Designing a minibinder against the phage tail tube protein from Ornithinimicrobium

Target sequence: MSITATEAVFNSSYRLDVSDDDGTTWTPIAGLNSFSPTTATTTADNSDFNSGQYGSDVPTQKKVAVTATVIRRHDGTAYDAGQELVRVSAEDGSLLRYRWYDSGFVGGESKEADAYAQWAPQGGNQTTLQNINITLNVQGKPESVAHPDAP

Starting binder sequence: SLKEIELEKLYKELEKLVEKKRKKDKIMDDISKRIDYYDDLQDLVEEDSEEYKRYDKEVDRLIDEHEKTHQIANKILNKMLDVVEKIEKVEQ

In silico complex, binder last:
Amino acid sequence: MSITATEAVFNSSYRLDVSDDDGTTWTPIAGLNSFSPTTATTTADNSDFNSGQYGSDVPTQKKVAVTATVIRRHDGTAYDAGQELVRVSAEDGSLLRYRWYDSGFVGGESKEADAYAQWAPQGGNQTTLQNINITLNVQGKPESVAHPDAP
Amino acid sequence: SLKEIELEKLYKELEKLVEKKRKKDKIMDDISKRIDYYDDLQDLVEEDSEEYKRYDKEVDRLIDEHEKTHQIANKILNKMLDVVEKIEKVEQ
């Protein structure tokens, strides 16, 4: 057995990082099992004077949020710093900046966006391995950025 | 040894669950691409058109299918985590 059973459940090629200083410092979110970067425009966005009728924009609420499934990670003394930033921001409703990129393909997708997060444990198990759904309600249009691993 | 036999059984079970999870993840990925397709079509038509309304309904349907598939994938992942926990107990 050349790999641990825990390693066998990590199979996403995407990386997801979070920043609480507007993209100056990036903290990786460990334990990523799956990642879906798709967002769709809501009907409310198309009706609420992003086309101009009332003059001020309602915050964007996408029909499909960027989603991630993570396995709760810790080092024996502290939970993963990236996961903790997301969990705390979900609790207090703060806006953080996220980036996601395909770590196996430097020519692939690489995006940045501000988002409000939701943190949703998916089981009642009291063990150290917990399935967590992270939902990122992206604000505005994700920005294409240079891949972090590009030369 | 009995430990090696038990681990072999557990790793085979984990492998089956990983494959089931991968298949559900593939379905979700395909649904996401279809959502992107209809979302792009919505950009090409007037918001009050019949075409826009039709595409919007399809996006809503695909979102529902994505969520249903996601819940199944979550159950598979929880089973995978149960198997991982058993493996760790045997290895220790």
């Amino acid at each position: 057995m050349s790999i641990t059973a825990t390693e066998a459940v990590f199979n996403s090629s995407y990386r997801l990082d979070v920043s609480d200083d507007d993209g100056t410092t990036w903290t990786p979110i460990a334990g990523l099992n799956s990642f879906s970067p798709t967002t769709a425009t809501t009907t409310a966005d198309n009706s609420d004077f992003n086309s101009g009728q009332y003059g001020s924009d309602v915050p964007t609420q996408k029909k499909v949020a960027v989603t991630a499934t993570v396995i709760r990670r810790h080092d024996g003394t502290a939970y993963d710093a990236g996961q903790e930033l997301v969990r705390v921001s979900a609790e207090d409703g703060s806006l953080l900046r996220y980036r996601w990129y395909d770590s196996g393909f430097v020519g692939g997708e690489s995006k940045e966006a501000d988002a409000y997060a939701q943190w949703a444990p998916q089981g009642g198990n009291q063990t150290t391995l917990q399935n967590i759904n992270i939902t990122l309600n992206v604000q505005g249009k994700p920005e294409s950025v240079a891949h972090p691993d590009a030369p | 040894s009995l430990k090696e036999i038990e681990l072999e059984k557990l790793y085979k079970e984990l492998e089956k669950l990983v494959e089931k999870k991968r298949k559900k993840d593939k379905i979700m990925d395909d649904i996401s691409k279809r959502i992107d397709y209809y979302d792009d079509l919505q950009d090409l038509v007037e918001e009050d058109s019949e075409e826009y309304k039709r595409y919007d309904k399809e996006v809503d349907r695909l979102i529902d299918e994505h969520e249903k598939t996601h819940q199944i994938a979550n159950k598979i992942l929880n089973k995978m985590l149960d198997v991982v926990e058993k493996i760790e107990k045997v290895e220790q």

All structures and effects on binding described here come from computation, not experiment.

1. Y11W+E15Y+D29M is predicted to boost binding greatly over the starting design. In the binder's first helix, Y11 lies against target M1 and A5, whereas W11 covers T4 and A5. Y15 only grazes target I3. M29 gives a previously unengaged position nonpolar contact with target Y14 and P37, and binder S32 gains a hydrogen bond to the backbone of target T38. Added hydrophobic contact plausibly helps, though no single substitution can be credited. This variant becomes the template.

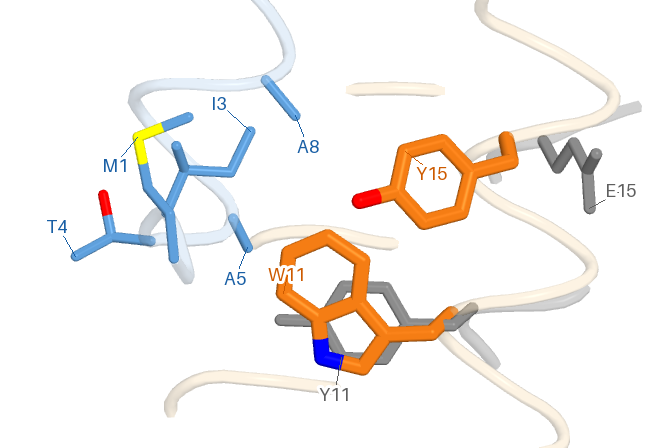
Y11W and E15Y beside target M1, I3, T4, A5 and A8, with old side chains gray, new ones orange and target residues blue. These views use one predicted model apiece and draw its polar contacts as dashes; a bond that most other predictions lack is treated as absent in the text.

2. With K21S+M29F+I35L, the modelled interface deteriorates sharply. All three lie in the first helix, and each gives something up. Serine lacks lysine's reach and loses the hydrogen bond to target N33, F29 keeps target Y14 but not P37, and L35 keeps target T38 but not T39. The template stays.

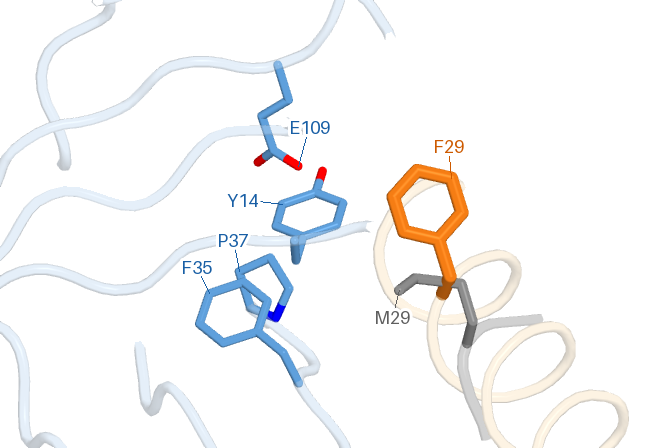
M29F with target Y14, F35, P37 and E109.

3. S32K alone is predicted to bind far more weakly. The small serine nestles against target P37 and T38 and hydrogen-bonds to the T38 backbone. Lysine still meets P37 and forms a salt bridge with target E109, but loses T38, while binder M29 and D36 also lose contacts. A long side chain probably disturbs the close fit here, at a cost the new ion pair cannot repay. Serine is retained.

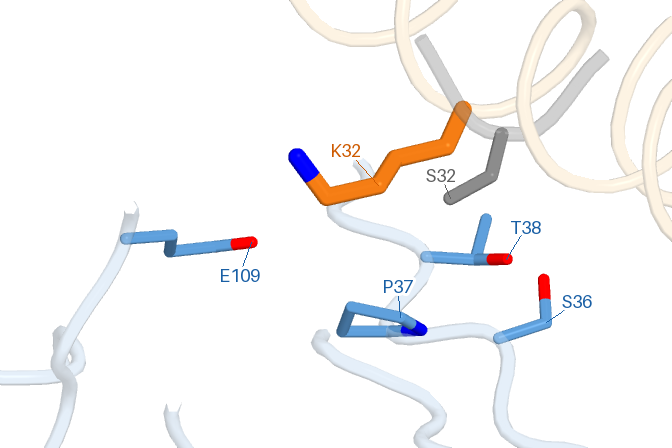
S32K with target S36, P37, T38 and E109.

4. D25L+M28I+S32K is also predicted to diminish binding greatly. In the template, D25 only skims target N33 and S34, and M28 skims S36. The variant cannot be placed reliably on the target, so its contacts are unknown. S32K, damaging by itself, may be explanation enough, and the template stands.

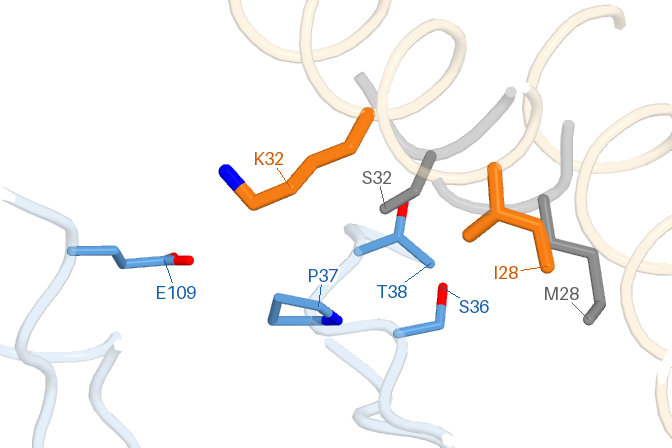
S32K and M28I near target S36, P37, T38 and E109.

5. D39L is predicted to bind more tightly. The first-helix aspartate contacts target T41 and forms a salt bridge with K62, whereas leucine merely brushes target T38 and V64. Target K62 now pairs with binder D56, and binder W11 gains contact with target A8. Since leucine touches so little, the benefit may come from the binder settling differently. D39L joins the template.

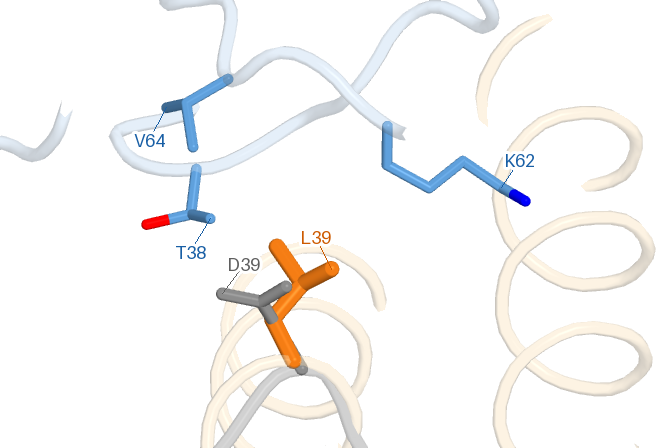
D39L near target T38, K62 and V64, with the old binder superimposed on the new pose.

6. The modelled interface deteriorates badly with M29R+S32M+D56N+H70Y. R29 keeps target P37 but loses Y14. M32 reaches target T38 and V64, without serine's backbone hydrogen bond. In the second helix, neutral N56 gives up the salt bridge to target K62, while Y70 preserves histidine's hydrogen bond to target N133 and adds contact with T67. The result fits a preference for serine at 32, but the causes cannot be separated. None is kept.

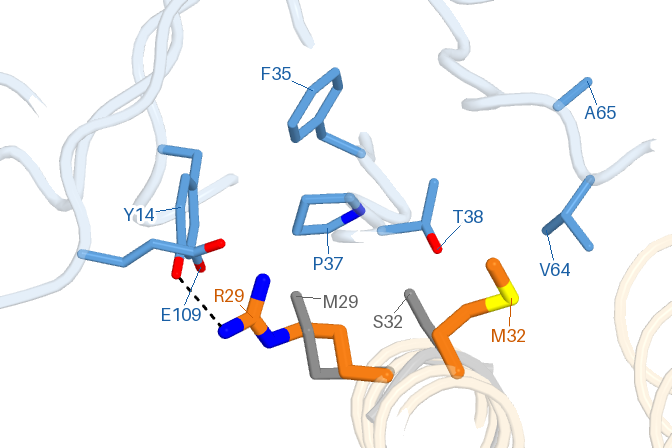
S32M and M29R with target Y14, P37, T38, V64 and E109.

7. V18I+E47L+N74H+E85R leaves predicted binding about the same. I18 makes firmer contact with target A8, and L47, in the binder's loop, barely reaches target P59. H74 keeps asparagine's hydrogen bond to target N131 and adds contact with T69 and N133. R85 loses glutamate's hydrogen bonds to target T127 and the T128 side chain but retains those to the T128 and L129 backbone. Gains and losses may cancel, and the template is unchanged.

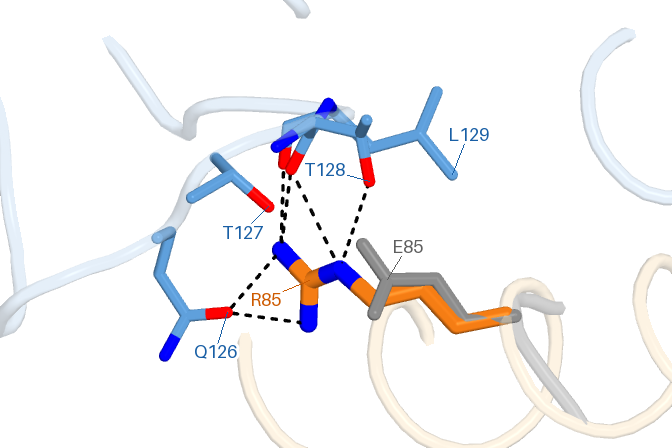
E85R beside target Q126, T127, T128 and L129.

8. D60Q is predicted to diminish binding. This second-helix aspartate forms a salt bridge with target K62, whereas uncharged glutamine only grazes target T41. Binder D56 and V59 lose their hold on K62 too, suggesting that the charge at 60 helps organize the patch around that lysine. D60 stays.

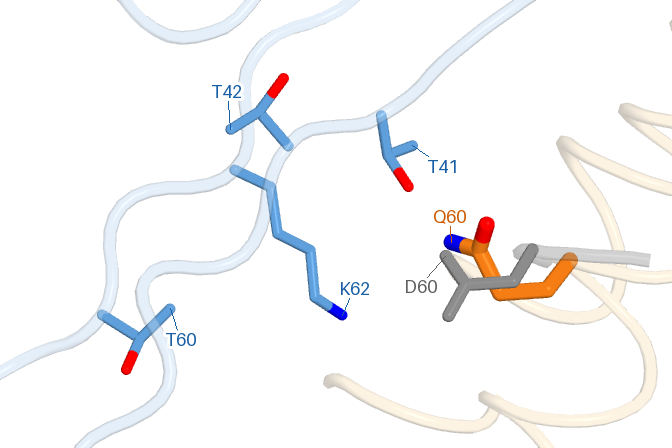
D60Q with target T41, T42, T60 and K62.

9. H70Y+D82S+E88A, all in the second helix, is predicted to bind more weakly. Y70 again maintains the hydrogen bond to target N133. S82 loses aspartate's hydrogen bond to target Q126, and A88 can make neither glutamate's hydrogen bond to target T6 nor its salt bridge with R73. These polar losses could matter, but their shares are unresolved. The template is retained.

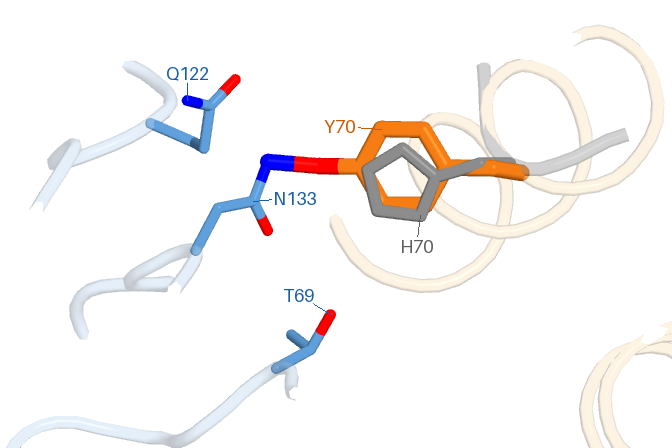
H70Y with target T69, Q122 and N133.

10. For L81V+E85Q+I87L+E88S, the modelled interface deteriorates severely. L81 lies among target I71, Q126, L129 and N131, of which the shorter valine reaches only L129. Q85 reduces glutamate's hydrogen-bond network to a link with target T128. L87 draws back from target A5, and S88 lets go of target T6 and R73. The end of the second helix apparently loses both nonpolar and polar support, and the variant is set aside.

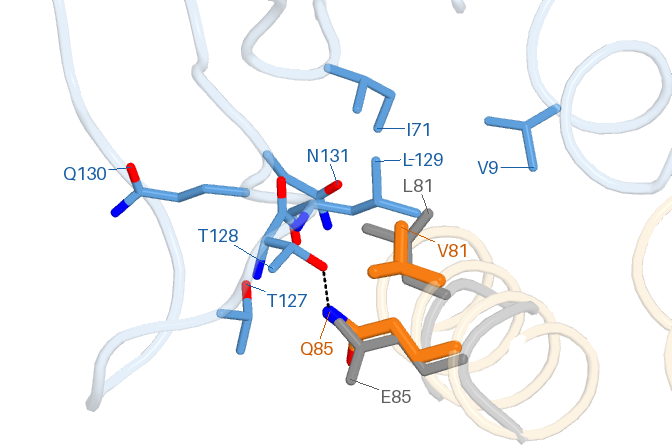
E85Q and L81V with target I71, T127, T128, L129 and N131.

11. L2K+W11Y+M29H+K53L is predicted to diminish binding. Position 2 has no stable contact either way, and L53 loses lysine's faint contact with target D57 and P59. Y11 keeps only target A5 where tryptophan also covers T4 and A8, and H29 keeps target P37 without Y14. Reduced nonpolar coverage along the first helix is a possible cause. The template stays.

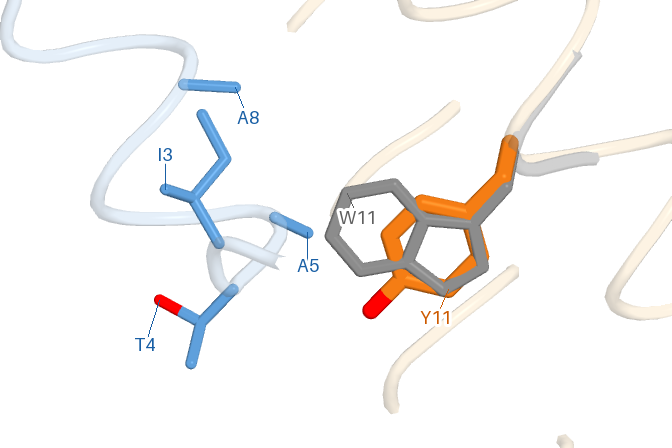
W11Y beside target I3, T4, A5 and A8.

12. With D36E+D40F+H70L+D82A, the modelled interface improves. The longer E36 keeps contact with target T38 and reaches K111 for a salt bridge, despite approaching the like-charged E109. Binder K33 now pairs with that target glutamate. F40, like D40, has no lasting contact. L70 trades a hydrogen bond to target N133 for nonpolar contact, and binder N74 gains hydrogen bonds to target N133 and Q122. A82 gives up the bond to target Q126, so that bond appears dispensable. The new ion pairs may contribute, and all four substitutions enter the template.

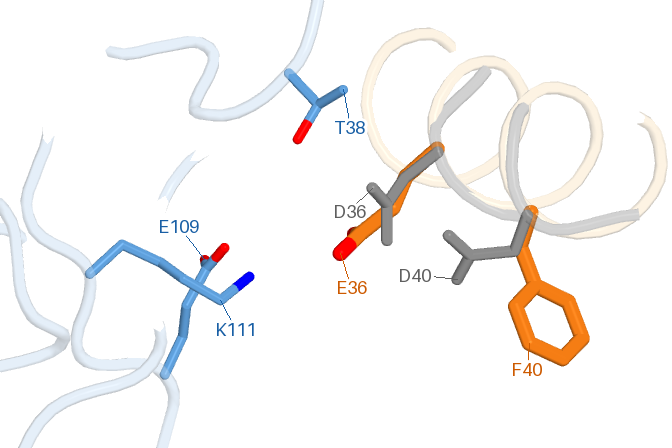
D36E and D40F with target T38, E109 and K111.

13. V59I makes no appreciable difference to predicted binding. Both side chains rest against target K62 from the second helix, and the extra carbon finds no new partner. Valine remains.

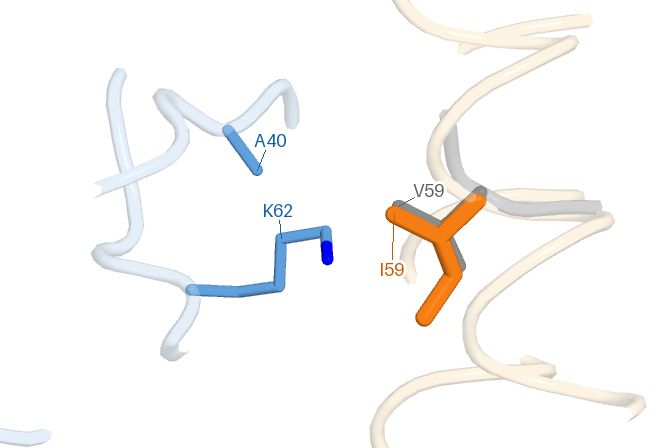
V59I with target A40 and K62.

14. Predicted binding holds about level with W11Y+T69I+A82D. Y11 loses target M1, T4 and A8 but stays on A5 and hydrogen-bonds to its backbone. Position 69 stays off the interface, and D82 restores the hydrogen bond to target Q126. Tyrosine at 11 can therefore be tolerated, and need not explain variant 11's decline. The template is unchanged.

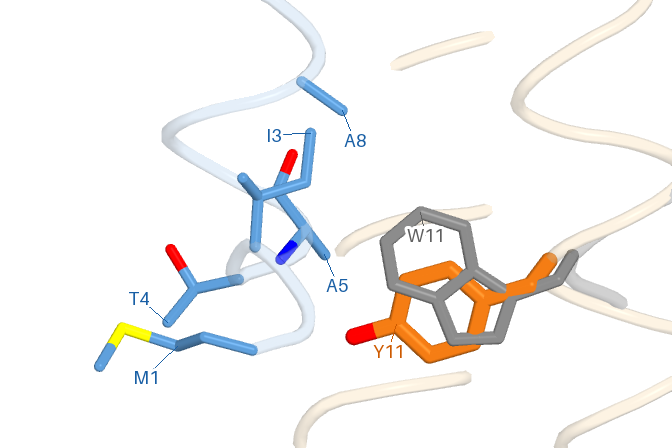
W11Y with target M1, I3, T4, A5 and A8.

15. K53L+L77F+E85K is predicted to bind much more weakly. L53 settles against target D57 and P59, and F77 adds target V9 to leucine's contacts with N33, I71 and N131. However, K85 loses the hydrogen bond to the target T128 backbone, binder N74 loses target Q122, and binder N78 loses its bond to target N131. The bulky ring may displace these neighbors, or lysine may be at fault, although arginine at 85 is tolerated in variant 7. None is adopted.

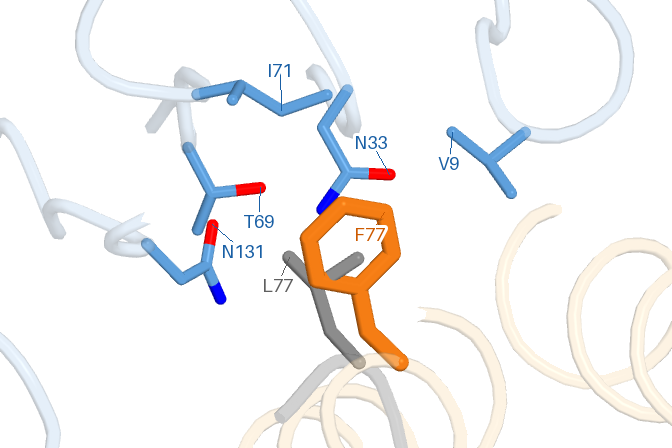
L77F among target V9, N33, T69, I71 and N131.

The best design is variant 12, which carries Y11W+E15Y+D29M+D36E+D39L+D40F+H70L+D82A. It is predicted to bind far more tightly than the starting design, with a confidently modelled interface.

Final binder sequence: SLKEIELEKLWKELYKLVEKKRKKDKIMMDISKRIEYYLFLQDLVEEDSEEYKRYDKEVDRLIDEHEKTLQIANKILNKMLAVVEKIEKVEQ

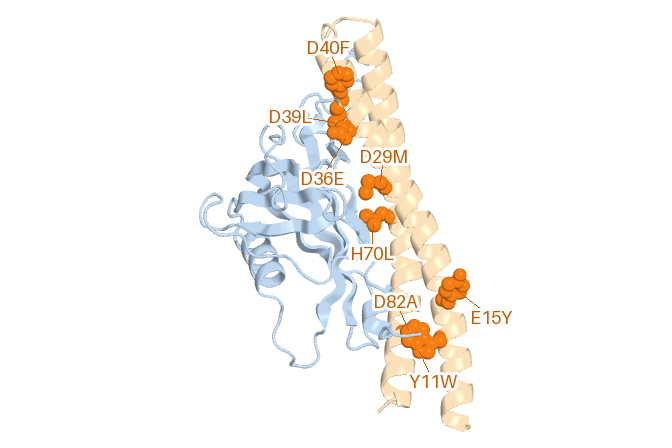
The final complex, with the target pale blue, the binder pale orange and side chains that differ from the start as orange spheres.

Along the binder's first helix, the predictions favor an aromatic residue at 11 over target A5, methionine at 29 spanning target Y14 and P37, and a small serine at 32 bonding to the target T38 backbone. They prefer leucine to aspartate at 39, and the best design pairs K33 and E36 with target E109 and K111.

Along the second helix, they favor acidic residues at 56 and 60 facing target K62, and leucines at 77 and 81 against target I71 and N131. Polar residues at 74 and 78 bond to target N131, while glutamates at 85 and 88 engage target T128, T6 and R73. Much of this rests on combined substitutions. The clearest things to avoid, each tested alone, are lysine at 32 and neutralizing D60 with glutamine. Shortening L81 or E88 and enlarging L77 also accompany weaker predicted binding, even where new contacts appear.